# Nanobody variants against an EthD domain-containing protein

A lone tryptophan, set on a strand beside an otherwise helical surface, marked the site examined on the target, an EthD domain-containing protein. All structures and binding effects described here were computed predictions, and none was measured in a laboratory.

Target sequence: MIKVSILYPYRENGHFDVDYYCVTHMPLAAKLFGPSLKGWSVDVGINAGPPGTPPPYVAAGHFLFDSTDDFYKVSKSASEQLMADIPNYTDAGNGTTLISEIRISV

Starting nanobody sequence: QVQLVESGGGLVQAGGSLRLSCAASGFRDDIFVDAWFRRAPGKEREFVAAIMVDHGRQFYTDSVKGRFTISRDHAKNTVSLQMNSLRPEDTAVYYCATVDPDTPKIYWGQGTRVTVSA

Residues were numbered sequentially along each chain, without an antibody numbering scheme. In the starting model, binder F32 and V33 in CDR1 covered target P27, with F32 also reaching L28 and K31. Binder F59 in CDR2 met target W40, while V99, P104 and I106 in CDR3 shared target Y20, V23 and T24. From the framework, F37 and F47 rested on target V23, and R45 formed a salt bridge with target D19.

Round 1. On a first look, R57I seemed neutral for predicted binding. The CDR2 arginine had only grazed target G39 and W40, and isoleucine made no lasting contact, so there was probably little to lose. A hydrogen bond appeared between the backbone of binder P104 and target Y20, but the starting design remained the running best.

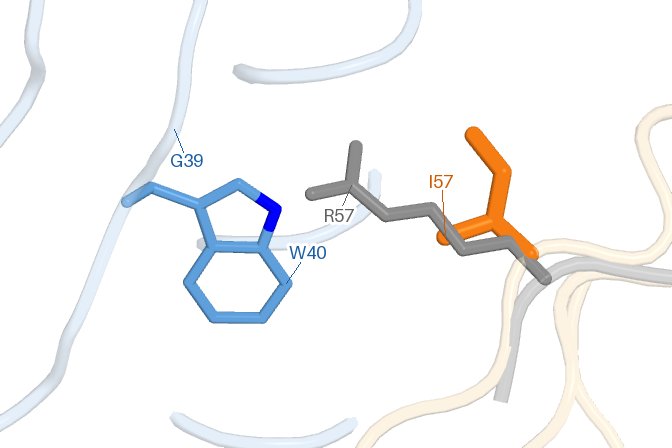
R57I near target G39 and W40, with the old side chain in gray, the new one in orange and target residues in blue. Throughout, dashed lines are the polar contacts of just the one model drawn; the discussion ignores those that don't recur across predictions.

Round 2. The predicted binding outlook for F59R was negative. Phenylalanine had leaned against target W40, whereas the arginine variant could not be placed reliably. A flexible, charged side chain was presumably a poor substitute for ring-to-ring packing, and the mutation was dropped.

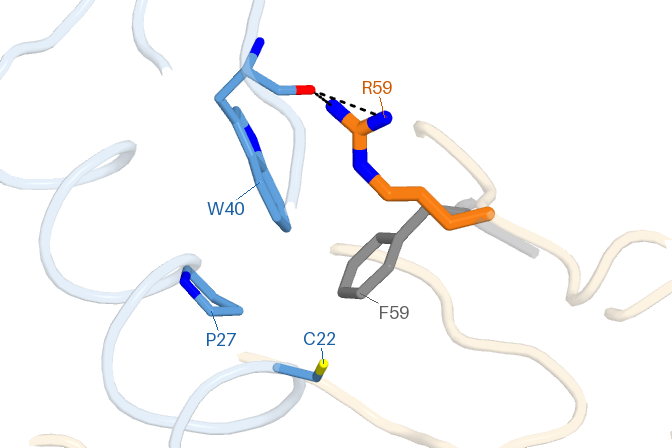
F59R with target C22, P27 and W40.

Round 3. Following D54T, the nanobody was predicted to bind more weakly. The CDR2 aspartate had only brushed target K31, and the variant had no well-defined binding mode. So light a contact hardly explained the result, although a negative charge near the lysine may have mattered. D54 was retained.

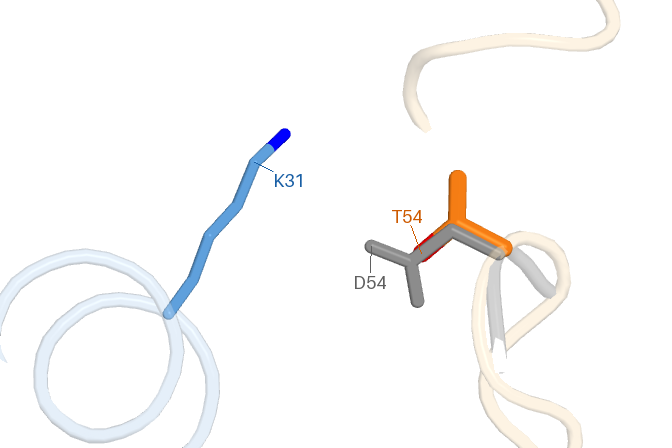
D54T near target K31, with the variant laid onto the earlier design's pose.

Round 4. With V33L, the design ranked below the running best in predicted binding. Valine had sat against target P27, and with leucine the placement of the binder became uncertain. The longer side chain may not have fitted so close to the helix, and valine stayed.

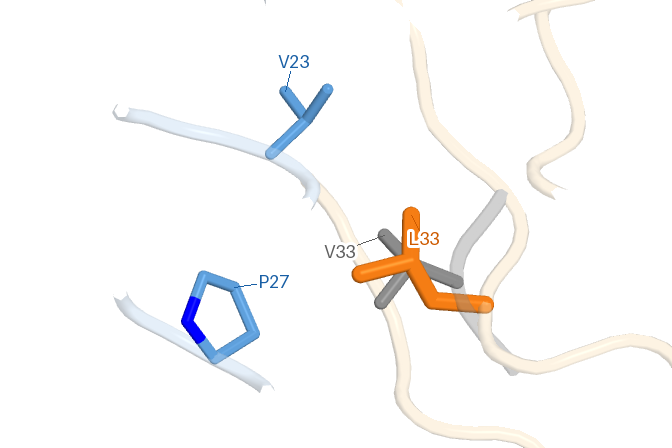
V33L with target V23 and P27.

Round 5. F59Y+P101F was evaluated next and gave a far tighter predicted binder than the running best. Tyrosine kept the contact with target W40, added one with P27 and hydrogen-bonded to the backbone of C22, which the phenylalanine ring could not do. In CDR3, F101 lay against target K31, where proline had made no steady contact; the long hydrocarbon stem of lysine can support an aromatic ring. Binder M52 also gained contact with target P27. The benefit could not be apportioned between the mutations, and both were carried forward.

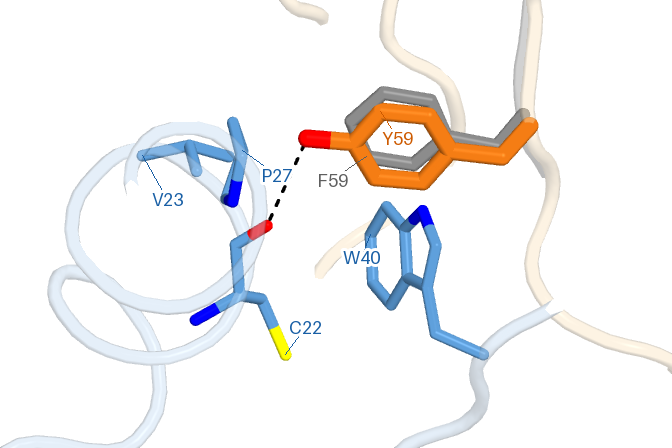
F59Y with target C22, V23, P27 and W40.

Round 6. In the prediction, V99N+K105V seemed to hurt binding severely. Binder V99 had nestled against target V23 and T24, while K105 had merely skimmed Y20, and no dependable complex emerged for the variant. A polar amide in a largely nonpolar contact was a plausible cause, but neither mutation was tested alone. Both were discarded.

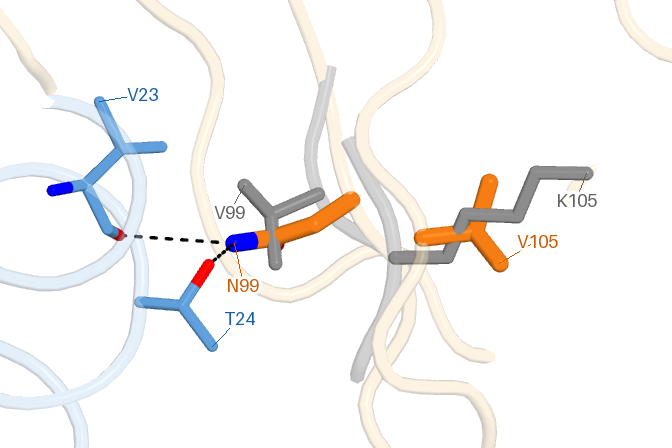
V99N+K105V with target V23 and T24.

Round 7. For Y59H, the computed binding outlook was strongly negative. Tyrosine had joined the backbone of target C22 while touching P27 and W40, but the histidine variant found no settled position. Histidine is aromatic and can hydrogen-bond, yet it was probably too short to do the same work, so tyrosine stayed.

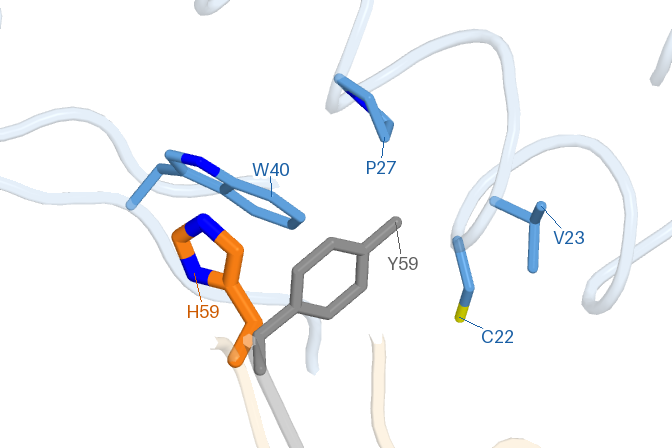
Y59H with target C22, V23, P27 and W40.

Round 8. Following P104M, the nanobody was predicted to bind more strongly. In the running best, this CDR3 proline had contacted target Y20 and N88. Methionine instead reached T24 and L28, suggesting that a long, flexible, nonpolar side chain suited this face of the helix. Binder I106 lost a contact with target D19, but P104M joined the running best.

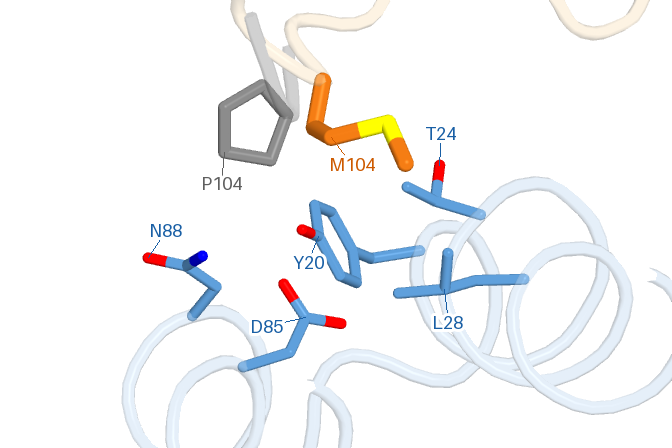
P104M with target Y20, T24, L28, D85 and N88.

Round 9. With Y59T, the design fell far below the running best in modelled binding and was set aside. The tyrosine contacts with target C22, P27 and W40 gave way to an uncertain arrangement. Threonine also carries a hydroxyl, but presumably held it too near the binder backbone, and it offered no ring.

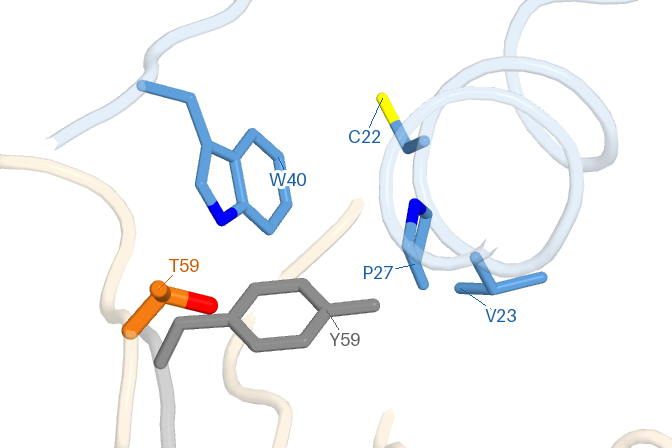
Y59T with target C22, V23, P27 and W40.

Round 10. Evaluation of D54L gave a far looser predicted binder than the running best. By this stage the aspartate formed a salt bridge with target K31, and the leucine variant could not be positioned with confidence. Together with D54T, this suggested that the negative charge mattered, and D54 was kept.

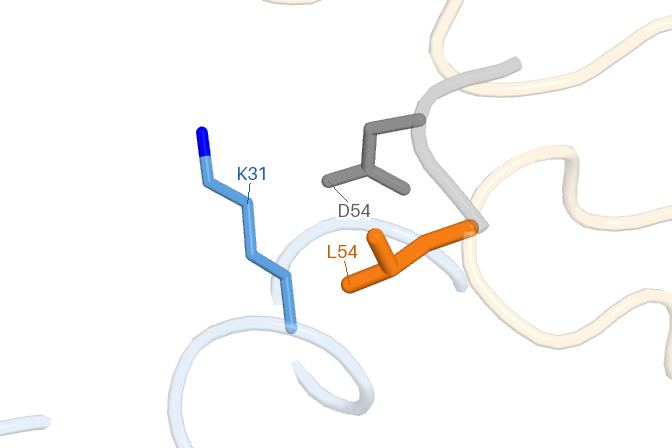
D54L with target K31.

Round 11. Y59M appeared to weaken predicted binding greatly. Methionine still touched target W40 but lacked both the hydrogen bond to C22 and the contact with P27. Binder F47 also lost contact with target C22. Nonpolar contact with the tryptophan alone was apparently insufficient, and the mutation was rejected.

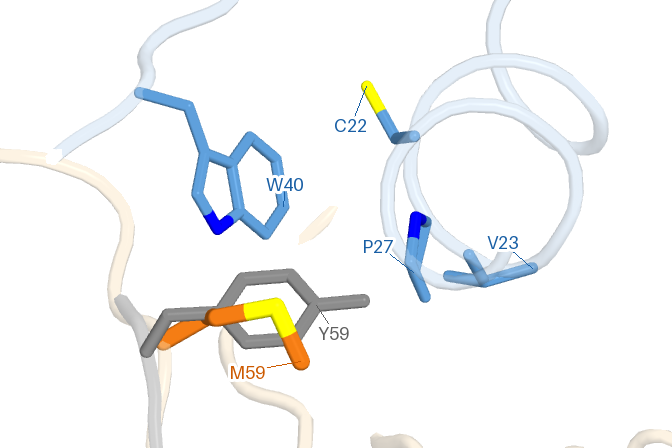
Y59M with target C22, V23, P27 and W40.

Round 12. The modelled binding outlook for I106V was strongly negative. The CDR3 isoleucine had rested on target Y20 and V23, and no reliable complex was obtained with valine. The loss of a single carbon may have loosened a close fit, so isoleucine remained.

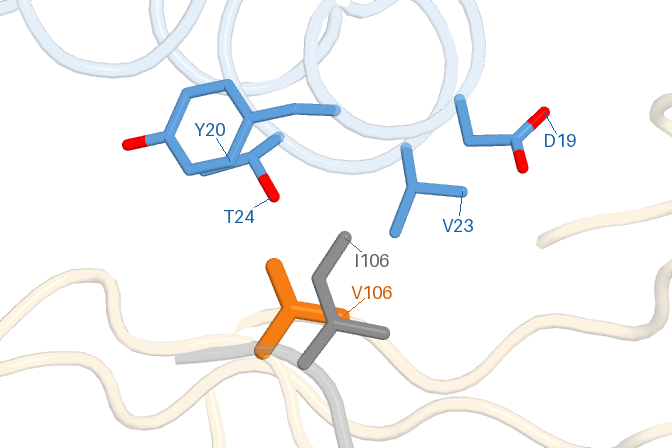
I106V with target D19, Y20, V23 and T24.

Round 13. Following F32L, the nanobody was expected to bind more weakly. Leucine kept the contacts with target P27, L28 and K31 and added T24. Elsewhere, binder M52 gained target A30 and binder F101 gained L28, while binder F47, Y59 and W108 lost their packing against target C22, P27 and D19, respectively. The smaller side chain may have let the interface shift unfavorably, and F32 was retained.

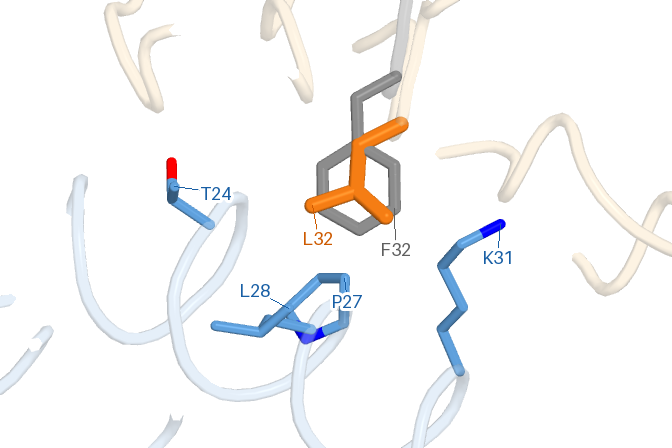
F32L with target T24, P27, L28 and K31.

Round 14. With Y59K, the design ranked far below the running best as a predicted binder and was not kept. Tyrosine had engaged target C22, P27 and W40, whereas the lysine variant had no clear placement. Lysine has length and a hydrogen-bond donor, but its charge and lack of a ring probably suited this spot poorly.

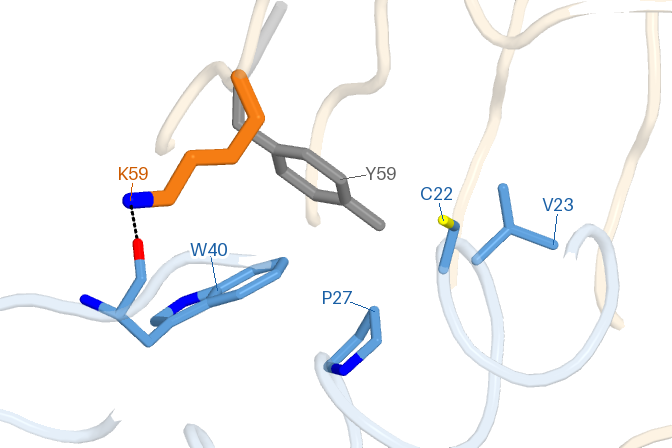
Y59K with target C22, V23, P27 and W40.

Round 15. Y59L+M104F, when evaluated, gave a far looser predicted binder than the running best. Leucine kept only target W40, giving up C22 and P27, while phenylalanine met target T24 and L28 as methionine had. The resemblance to Y59M pointed to position 59, although the effect of M104F was not isolated. Neither was adopted.

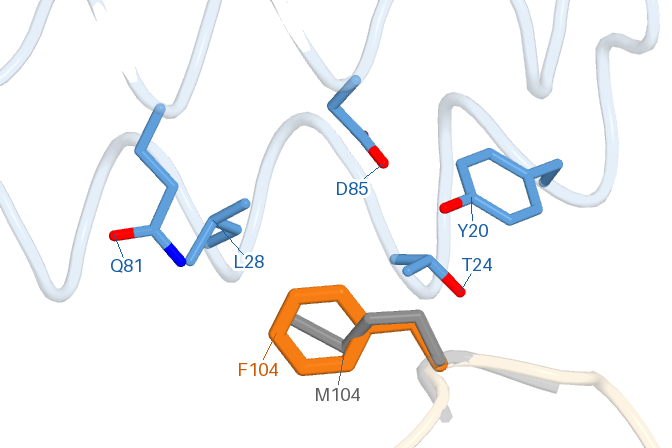
M104F with target Y20, T24, L28, Q81 and D85.

Round 16. V99T+M104L seemed to do great harm to computed binding. Binder residue 99 kept target V23 but lost T24, and residue 104 kept target T24 but lost L28. Added polarity at the first position, shorter reach at the second, or both could have thinned the packing, and the pair was dropped.

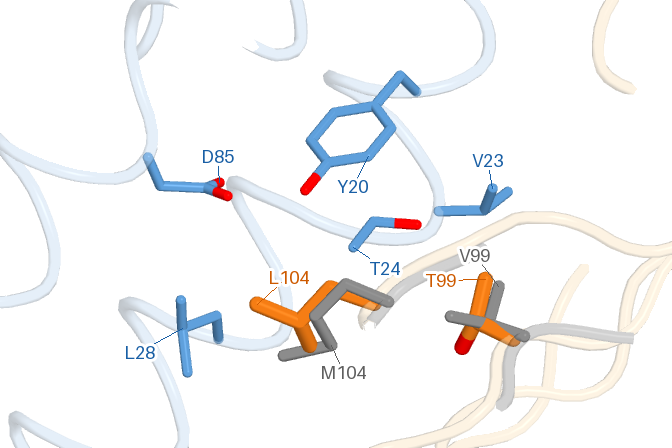
V99T+M104L with target Y20, V23, T24, L28 and D85.

Round 17. For M52F+V99R, the predicted binding outlook was strongly negative. Binder M52 had touched target P27, and V99 had touched V23 and T24, but the variant yielded no trustworthy complex. Either bulkier side chain might have crowded the helix, and arginine also brought charge to a largely nonpolar contact. The running best was unchanged.

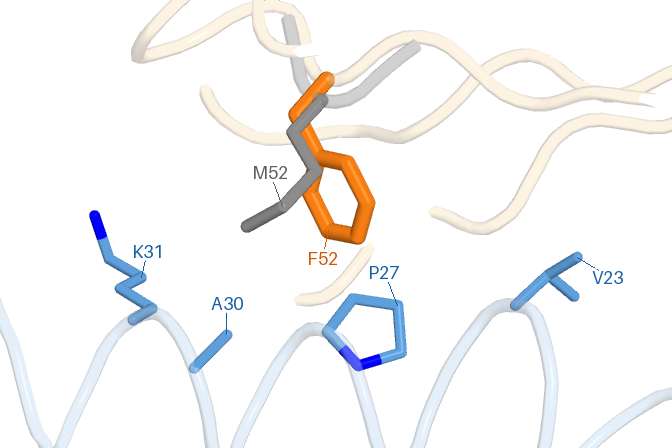
M52F near target V23, P27, A30 and K31, with the variant laid onto the earlier design's pose.

Round 18. Following R28I, the nanobody was predicted to bind more strongly. Neither arginine nor isoleucine at this CDR1 position made sustained contact with the target. Binder M104 gained a contact with target Y20, but the contacts gave no direct explanation for the improvement. The mutation was kept.

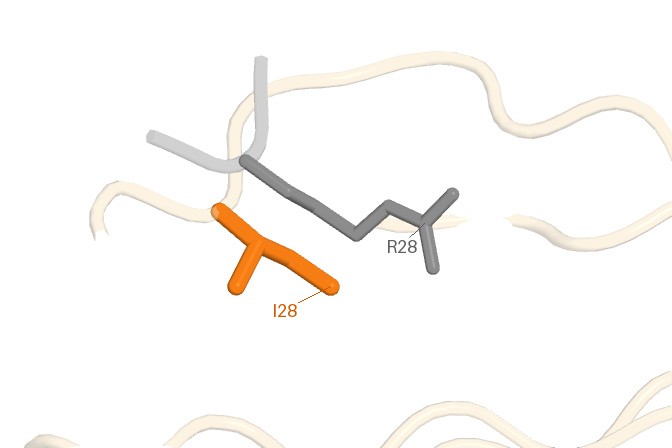
R28I, with no target residue close enough to be drawn.

The best design overall carried R28I+F59Y+P101F+P104M. It ranked far above the start in predicted binding, and its interface was modelled with confidence.

Final nanobody sequence: QVQLVESGGGLVQAGGSLRLSCAASGFIDDIFVDAWFRRAPGKEREFVAAIMVDHGRQYYTDSVKGRFTISRDHAKNTVSLQMNSLRPEDTAVYYCATVDFDTMKIYWGQGTRVTVSA

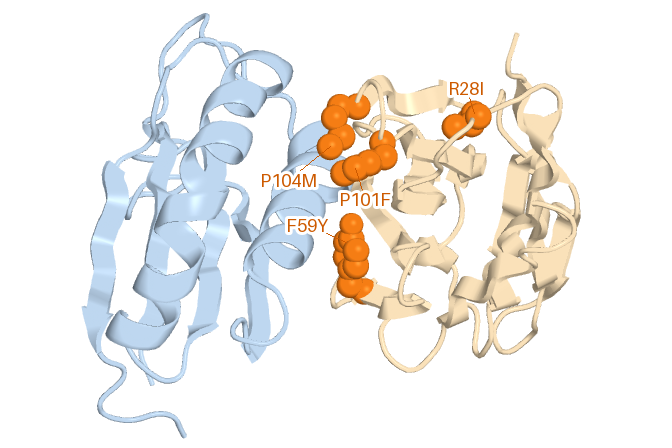
The whole final complex, with the target in pale blue, the binder in pale orange and side chains that differ from the start as orange spheres.

Overall, the predictions favored close nonpolar packing along target Y20, V23, T24, P27 and L28, flanked by salt bridges from binder R45 to target D19 and from binder D54 to target K31. At binder position 59 they favored tyrosine, whose ring met target P27 and W40 while its hydroxyl reached the C22 backbone. Elsewhere on the binder, they preferred phenylalanine at 32, compact valine at 33, isoleucine at 106 and flexible methionine at 104. Support for M52, V99 and F101 came only from paired mutations, the preference for I28 was unexplained, and the framework contacts F37, R45, F47 and W108 were never varied. The predictions argued against replacing binder Y59, neutralizing D54, enlarging V33, shrinking F32 or I106 and, less certainly, placing a polar or charged side chain at position 99.